Scientist: The target is a bacterial MaoC-like domain-containing protein: MSAEAVTGLRYVEEVSEGDALPPLTKAISTVQMMMYGAATWDFMRIHYDTDYARDKGFPQAFVDGQMLGAFLAQLVVDWAGDPGALRRLSLRYRNFAFPGDTVTCSGHVTRLLIEGDEALAECEVVAANQHGEIIAGPALAIVALAQRDK

The starting minibinder is: PKRFKIVIMIDPATGTSTVVAFDREAGELEVFQTRDKDLDAIVRRAKAFLGDPDDEDLQVVVTLAIN

The two are predicted to dock like this:
């Protein structure tokens, strides 16, 4: 395993604007959705009761938006290599994701800056389904990177 | 369900918290991470992202990180 993938921090000196983040792909299942809802105390019926969702005009129960935020957070934090590196992620939902969908999170570095003692990467990130439809984003993520001289 | 929700997910292995501030009506979500141990300070920061909602419109959940 490479140091960047397992133990390695990503250093700002090694990053360029325009760099793509490794994509993160999630297969969506009802079990995963129920586990996430329980962990975050989100028991809105639309997210676990397909009959209820169908009565409201949806094809079935759909993914909790907080779960999509967690996927995009994981994308940038895995790239940065430092648990807790996420400084800000702001997003808005565009479409629904359902059990059986595959959601791919992707992004690229748009800006690098030093703010105080921190090196930061601004990234544009997006979650899309297997049909190329945008589910969440594009969104701005700000993540801390390591510095060689620190 | 209340309009605003703050979830604080604590990872005991790393000592970090992932904080989600969610506005259900706007369909907007803010996420940040912190090693701050002061839960009141974390909630104040998250409430600021939401426009300092009244407590009666806000649900706060503290949990351990899974996955």
């Amino acid at each position: 395993m490479s140091a960047e993938a397992v133990t390695g921090l990503r250093y700002v000196e090694e990053v360029s604007e325009g760099d793509a983040l490794p994509p993160l792909t999630k297969a969506i299942s009802t079990v995963q959705m129920m586990m996430y809802g329980a962990a975050t105390w989100d028991f809105m019926r639309i997210h676990y009761d397909t009959d209820y969702a169908r009565d409201k005009g949806f094809p079935q129960a759909f993914v909790d938006g907080q779960m999509l935020g967690a996927f995009l957070a994981q994308l940038v934090v895995d790239w940065a290599g430092d648990p807790g590196a996420l400084r800000r992620l702001s997003l808005r939902y565009r479409n629904f994701a359902f059990p059986g969908d595959t959601v791919t999170c992707s992004g690229h570095v748009t800006r690098l800056l030093i703010e105080g003692d921190e090196a930061l990467a601004e990234c544009e990130v997006v979650a899309a389904n297997q049909h190329g439809e945008i589910i969440a984003g594009p969104a701005l993520a700000i993540v801390a990177l390591a510095q060689r001289d620190k | 369900p209340k309009r605003f929700k703050i979830v604080i997910m604590i990872d005991p292995a790393t000592g970090t918290s992932t904080v989600v501030a969610f506005d259900r009506e706007a369909g907007e979500l803010e996420v940040f991470q912190t090693r701050d141990k002061d839960l009141d300070a974390i909630v104040r920061r998250a409430k600021a992202f939401l426009g300092d909602p009244d407590d009666e419109d806000l649900q706060v959940v503290v949990t351990l990180a899974i996955n």

All structures and binding effects here are computed, not measured.

The first step is Arg35Asp, in a binder loop. Does binding go up, go down or stay flat?

Colleague: Down, by prediction. Arg35 hydrogen-bonds to the backbone of target Pro83. Aspartate is shorter and cannot donate that bond, which may explain the loss, though the variant has no reliable pose. The start remains the working design, which changes only when an edit improves on it.

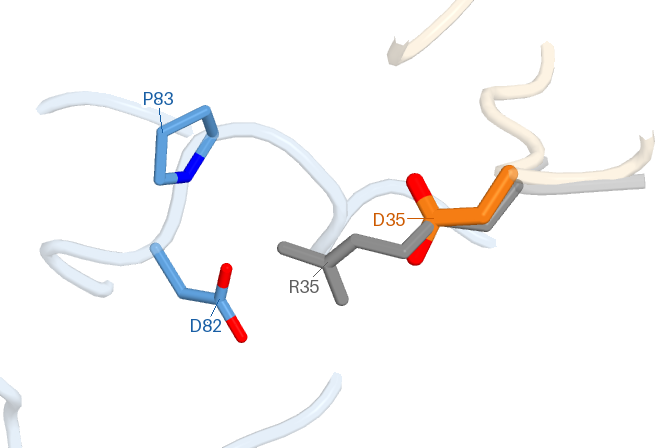
Arg35Asp beside target Asp82 and Pro83, with the old side chain gray, the new one orange and target residues blue. These views use one predicted model apiece and draw its polar contacts as dashes; some don't hold up in repeat predictions, and the text doesn't count them.

Scientist: Does Leu29Phe, in the binder's third strand, give better affinity?

Colleague: No, poorer predicted affinity. Leu29 pairs backbones with target Leu91 and nestles against target Leu91 and Tyr93. The variant's placement is uncertain, but a rigid ring may be too bulky here.

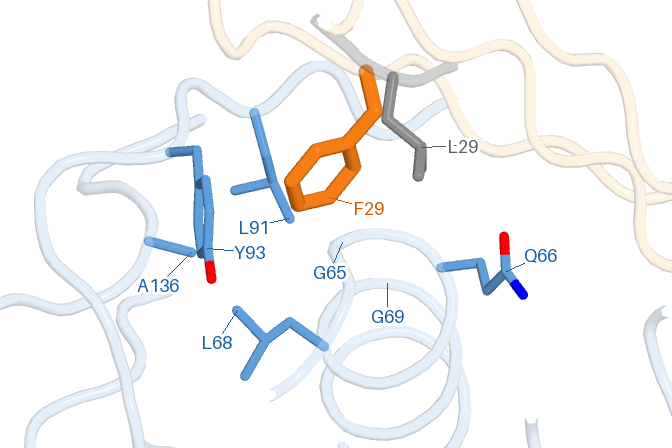
Leu29Phe among target Gln66, Leu91 and Tyr93.

Scientist: Does Lys5Tyr, in the first strand, hurt or help?

Colleague: It hurts predicted binding. Lys5 hydrogen-bonds to the backbone of target Trp41 and Thr40. Without a dependable model of the tyrosine variant, the cause stays open.

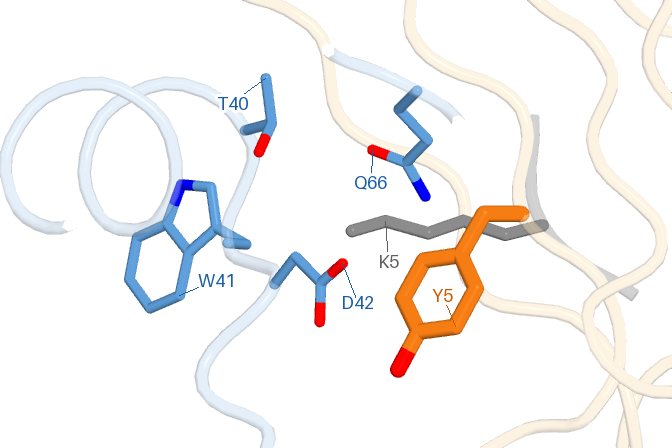
Lys5Tyr near target Thr40, Trp41 and Asp42.

Scientist: Does Phe49Leu, in the binder's helix, improve binding?

Colleague: Yes, as modelled, and it enters the working design. Both the ring and the smaller leucine only graze target Arg88, so the contacts don't explain the gain.

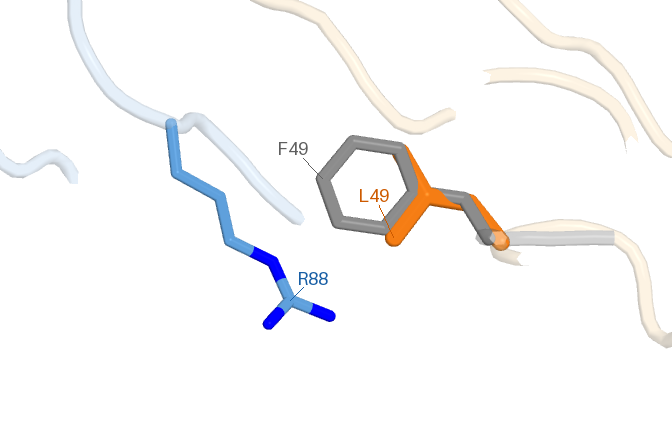
Phe49Leu near target Arg88.

Scientist: Would Glu30Trp, in the third strand, be preferred over that working design?

Colleague: No, the working design is predicted to bind better. Glu30 forms a salt bridge with target Arg88 and a hydrogen bond with target Ser90. Tryptophan can't be placed with confidence, but it removes a charge that seems suited to this polar patch.

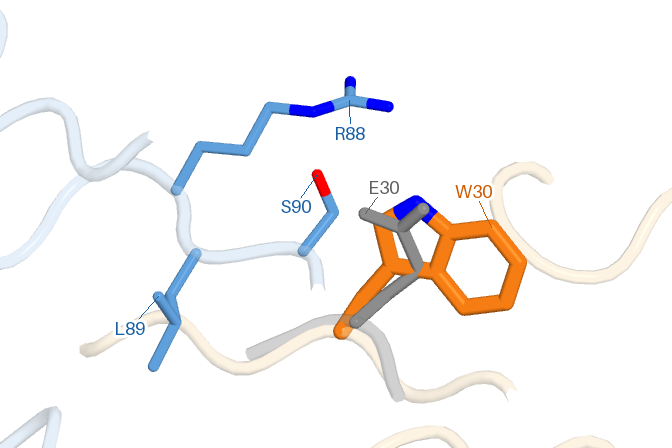
Glu30Trp beside target Arg88 and Ser90.

Scientist: Would you expect the loop edit Ala26Thr to destabilise the complex?

Colleague: Yes, that is the prediction. In the working design Ala26 only brushes target Arg92, and threonine makes no lasting contact. Its branched side chain might suit the loop less well, but the contacts say little.

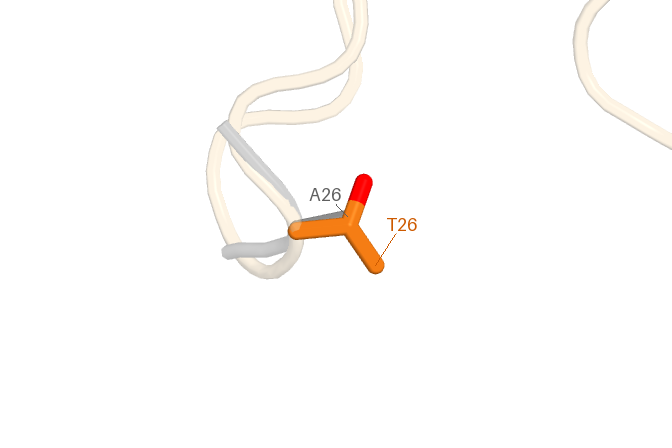
Ala26Thr, with no target residue near enough to draw.

Scientist: Back in the third strand, is binding up, down or flat with Leu29Trp?

Colleague: Far down, as computed. Leu29 now fits against target Gly65, Gln66 and Leu91, while the variant yields no trustworthy pose. With phenylalanine also worse, I infer that this site lacks room for large rings.

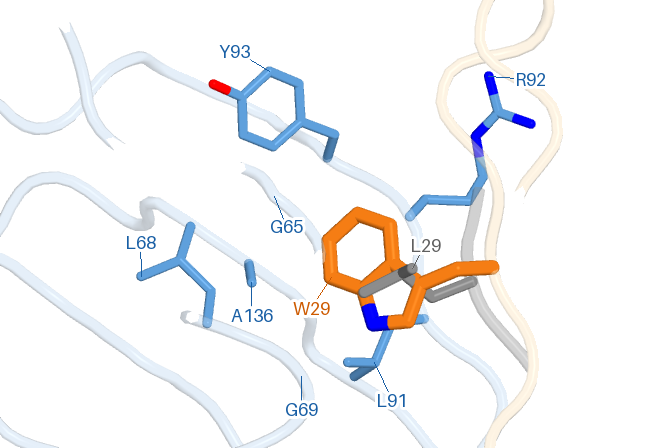
Leu29Trp among target Gly65, Leu91 and Tyr93.

Scientist: Does Lys5Gly give better affinity than the working design?

Colleague: No, about equal predicted affinity, so lysine stays. Glycine gives up a hydrogen bond to the backbone of target Thr40 and a salt bridge with target Asp42. Binder Phe22 and Val61 also lose contact with target Tyr93 and Thr40, respectively. Lysine's bonds may add little because water competes for them.

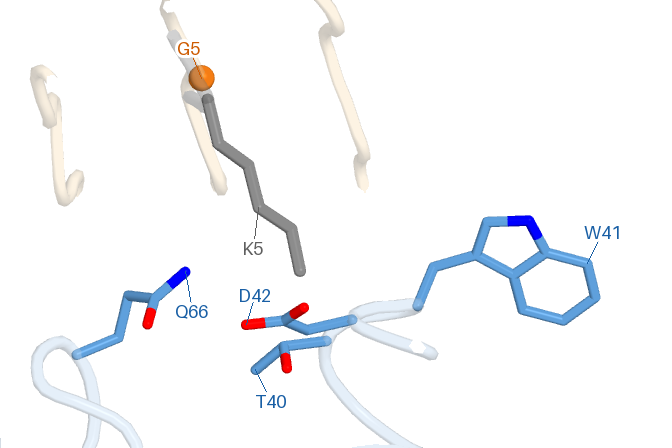
Lys5Gly near target Thr40, Trp41 and Asp42.

Scientist: The next step is Val20Phe, in the second strand. Does it hurt or help?

Colleague: It helps predicted binding greatly and joins Phe49Leu in the working design. Valine hardly reaches target Gln66, whereas phenylalanine rests on target Ala70. The ring probably fills empty space against that helix and buries nonpolar surface.

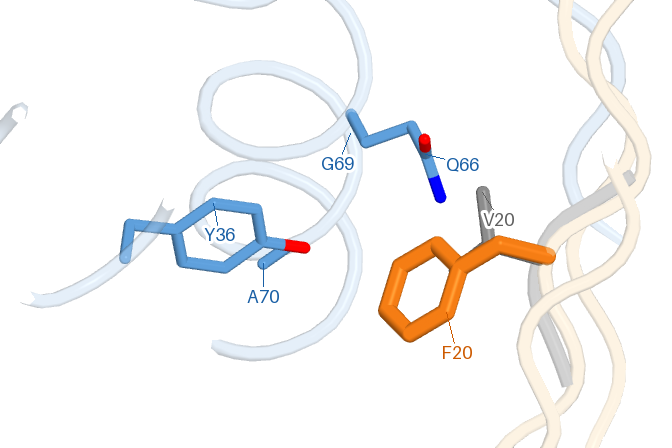
Val20Phe beside target Tyr36, Gln66 and Ala70.

Scientist: Does Glu28Asp, in the third strand, improve binding?

Colleague: No, modelled binding gets worse. Glu28 both lies against target Arg92 and forms a salt bridge with it. Aspartate, one carbon shorter, keeps only the bridge. Binder Arg35 gains a bridge to target Asp82, apparently too little to offset the lost packing.

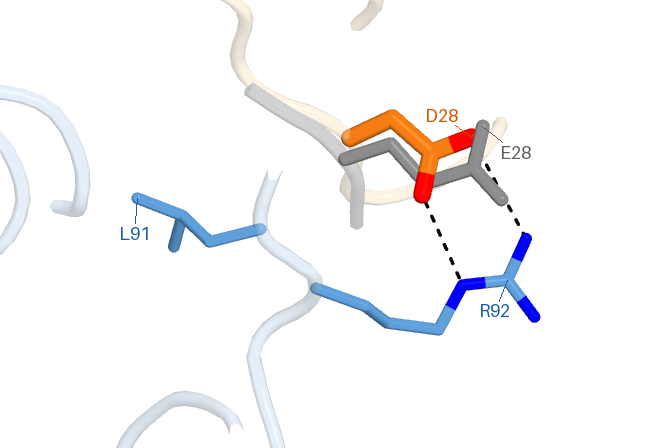
Glu28Asp beside target Leu91 and Arg92.

Scientist: Would Val31Tyr, further along that strand, be preferred?

Colleague: No, the working design is expected to bind far better. Val31 sits against target Leu86 and Leu89. Tyrosine keeps the packing and backbone pairing with Leu89, but leaves Leu86 for target Gly69 and Leu91 and hydrogen-bonds to the backbone of target Gln66. Binder Phe20 shifts from target Ala70 to Gln66, while binder Pro1 and Phe22 lose target Met44 and Tyr93, respectively. The larger ring seems to crowd its neighbours.

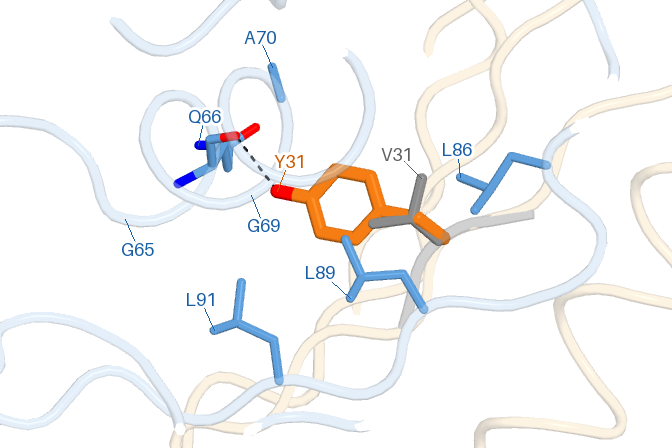
Val31Tyr among target Gln66, Gly69, Leu86, Leu89 and Leu91.

Scientist: Would Gly27Asn, at the start of that strand, destabilise the complex?

Colleague: No, predicted stability stays about the same, and glycine remains. Either residue pairs backbones with target Tyr93. Asparagine also leans on that tyrosine, with no evident benefit.

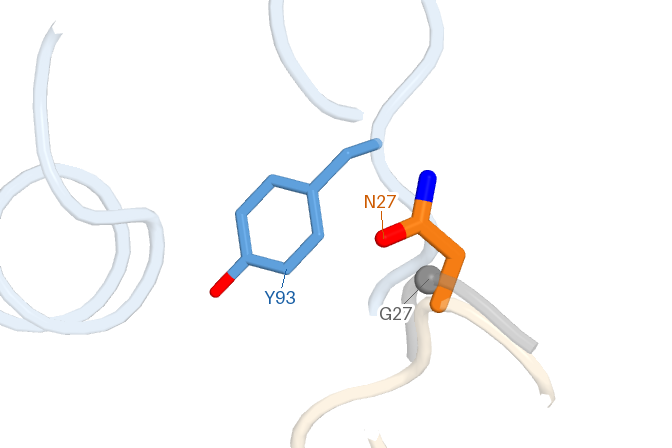
Gly27Asn beside target Tyr93.

Scientist: Up, down or flat for Thr14Arg, in a loop?

Colleague: Flat, by prediction. Both residues touch target Pro83, and arginine's charge finds no partner, so threonine stays.

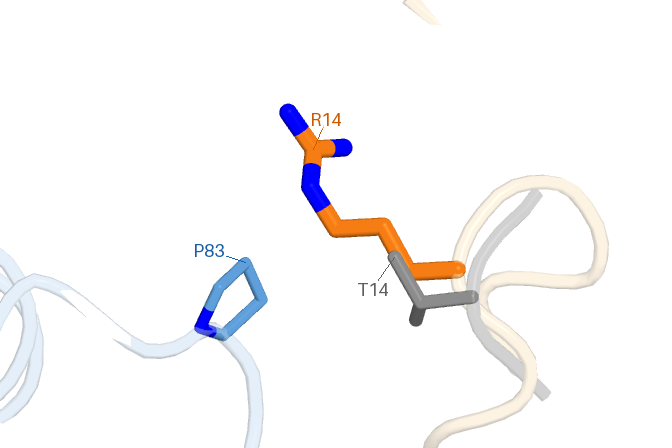
Thr14Arg beside target Pro83.

Scientist: Does Pro1Met, at the binder's amino terminus, give better affinity?

Colleague: No, computed affinity is about equal. Both residues lie against target Met44, so one nonpolar contact seems simply to replace another.

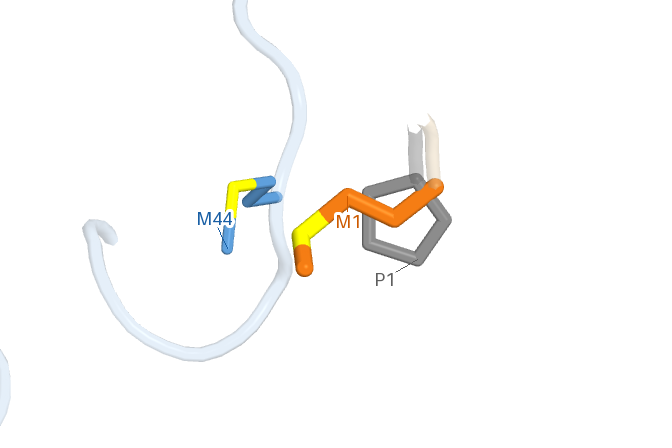
Pro1Met beside target Met44.

Scientist: Does Gln33Trp, in the third strand, hurt or help?

Colleague: It hurts predicted binding badly. Gln33 hydrogen-bonds to the backbone of target Gly84, Ala85 and Leu86, packs against Gly84 and Leu86, and pairs backbones with Leu86. Tryptophan keeps only the Gly84 packing, and binder Thr14 and Thr16 lose their hold on the same target loop. Glutamine's slim amide can both donate and accept hydrogen bonds, which probably suits this exposed backbone.

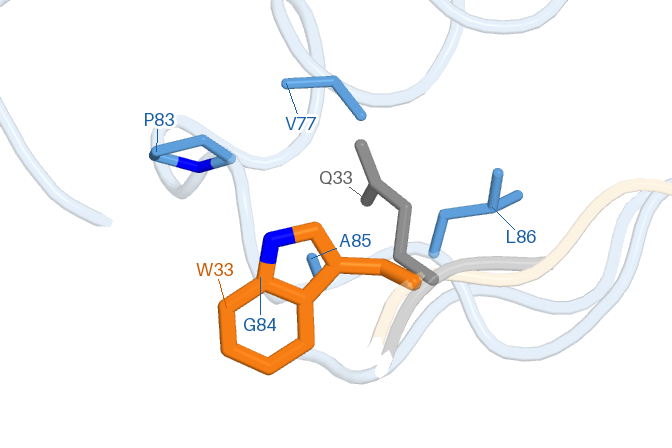
Gln33Trp beside target Gly84, Ala85 and Leu86.

Scientist: Does Phe22Glu, in the second strand, improve binding?

Colleague: Yes, in the prediction, and the working design takes it on. Phenylalanine packs against target Gln66 and Tyr93. Glutamate hydrogen-bonds to both and still touches Tyr93, while binder Phe20 gains contact with Gln66. These gains apparently outweigh the nearby negative charge of target Asp64.

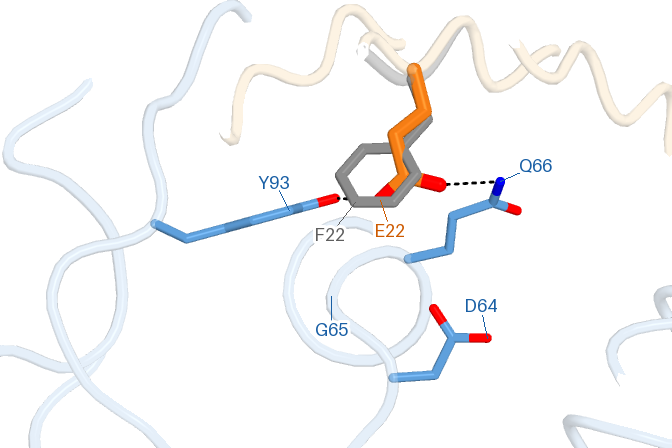
Phe22Glu among target Asp64, Gln66 and Tyr93.

Scientist: Would Gln59Tyr, in the fourth strand, be preferred over this working design?

Colleague: No, neither is predicted to bind better. Glutamine skims target Trp41 and tyrosine settles against it, but the added contact seems to count for little.

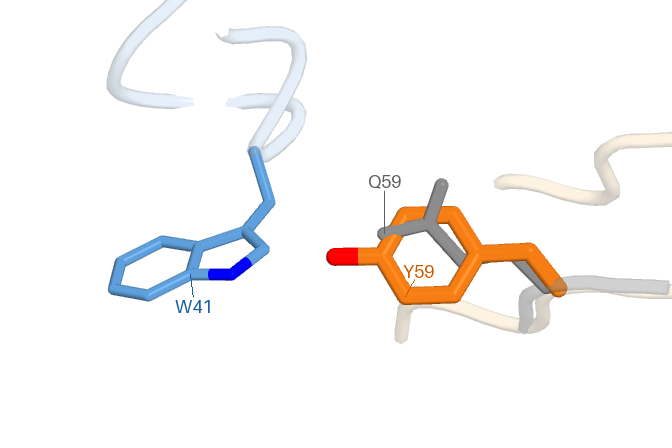
Gln59Tyr beside target Trp41.

Scientist: Would you expect Val7Thr, in the first strand, to destabilise the complex?

Colleague: No, modelled stability is roughly unchanged. Similar in shape to valine, threonine keeps the contact with target Thr40 and adds a hydrogen bond to target Gln66, while binder Met9 loses contact with target Tyr36. Gain and loss may cancel.

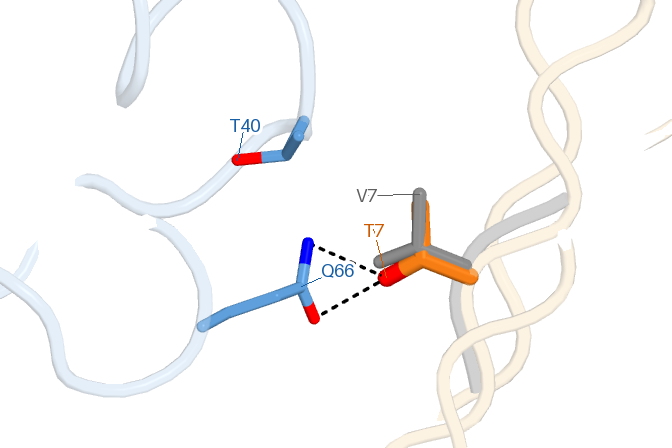
Val7Thr near target Thr40 and Gln66.

Scientist: And Lys5Tyr on the present working design: up, down or flat?

Colleague: Flat, as computed, so lysine stays. Tyrosine keeps the hydrogen bond to the backbone of target Thr40, adds one to that of target Trp41 and rests against target Asp42, while binder Met9 loses target Tyr36. The same edit fares worse on the starting design, so its effect appears to depend on the surrounding sequence.

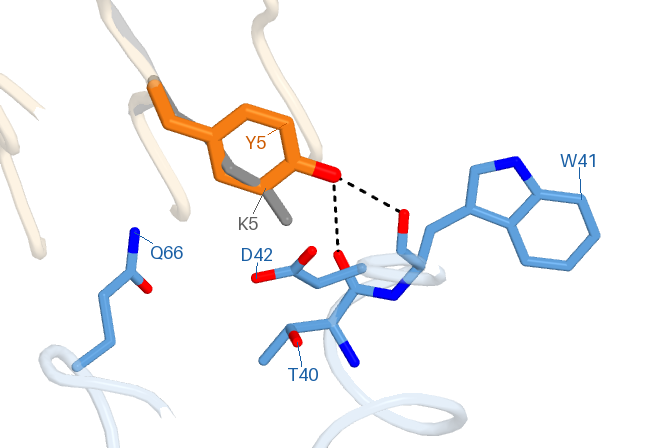
Lys5Tyr near target Thr40, Trp41 and Asp42.

Scientist: Which design comes out best overall?

Colleague: Val20Phe/Phe22Glu/Phe49Leu, predicted to bind far better than the start: PKRFKIVIMIDPATGTSTVFAEDREAGELEVFQTRDKDLDAIVRRAKALLGDPDDEDLQVVVTLAIN

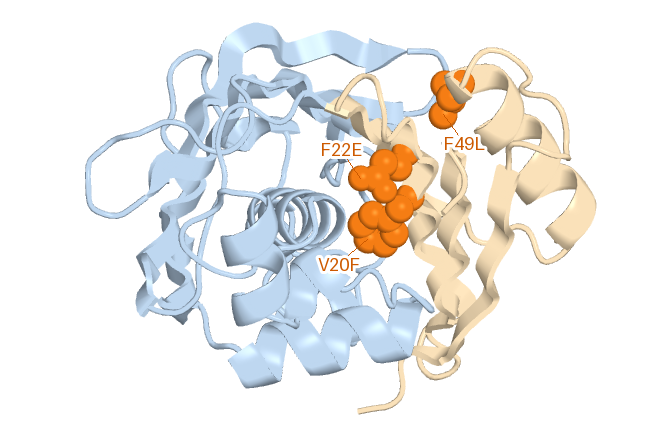
The whole final complex, with the target pale blue, the binder pale orange and the side chains of Val20Phe/Phe22Glu/Phe49Leu as orange spheres.

Scientist: What does this target want from a binder?

Colleague: The predictions favor a binder strand whose residues 27, 29, 31 and 33 pair backbones with target Tyr93, Leu91, Leu89 and Leu86. Along it, they favor moderate nonpolar side chains at Leu29 and Val31, an amide at Gln33, and glutamates at 28 and 30 facing target Arg92 and Arg88. On the neighbouring binder strand, they prefer a ring at 20 against target Ala70, and a hydrogen-bonding glutamate at 22 for target Gln66 and Tyr93. Leucine is favored at binder position 49, for unclear reasons.

They disfavor large aromatics at binder positions 29, 30, 31 and 33, aspartate at 28 or 35, and threonine at 26. Extra contacts at 7, 27 and 59 bring no clear gain. Bulk appears to pay where there is a gap to fill, and to cost most along the paired strand, where the fit is already close.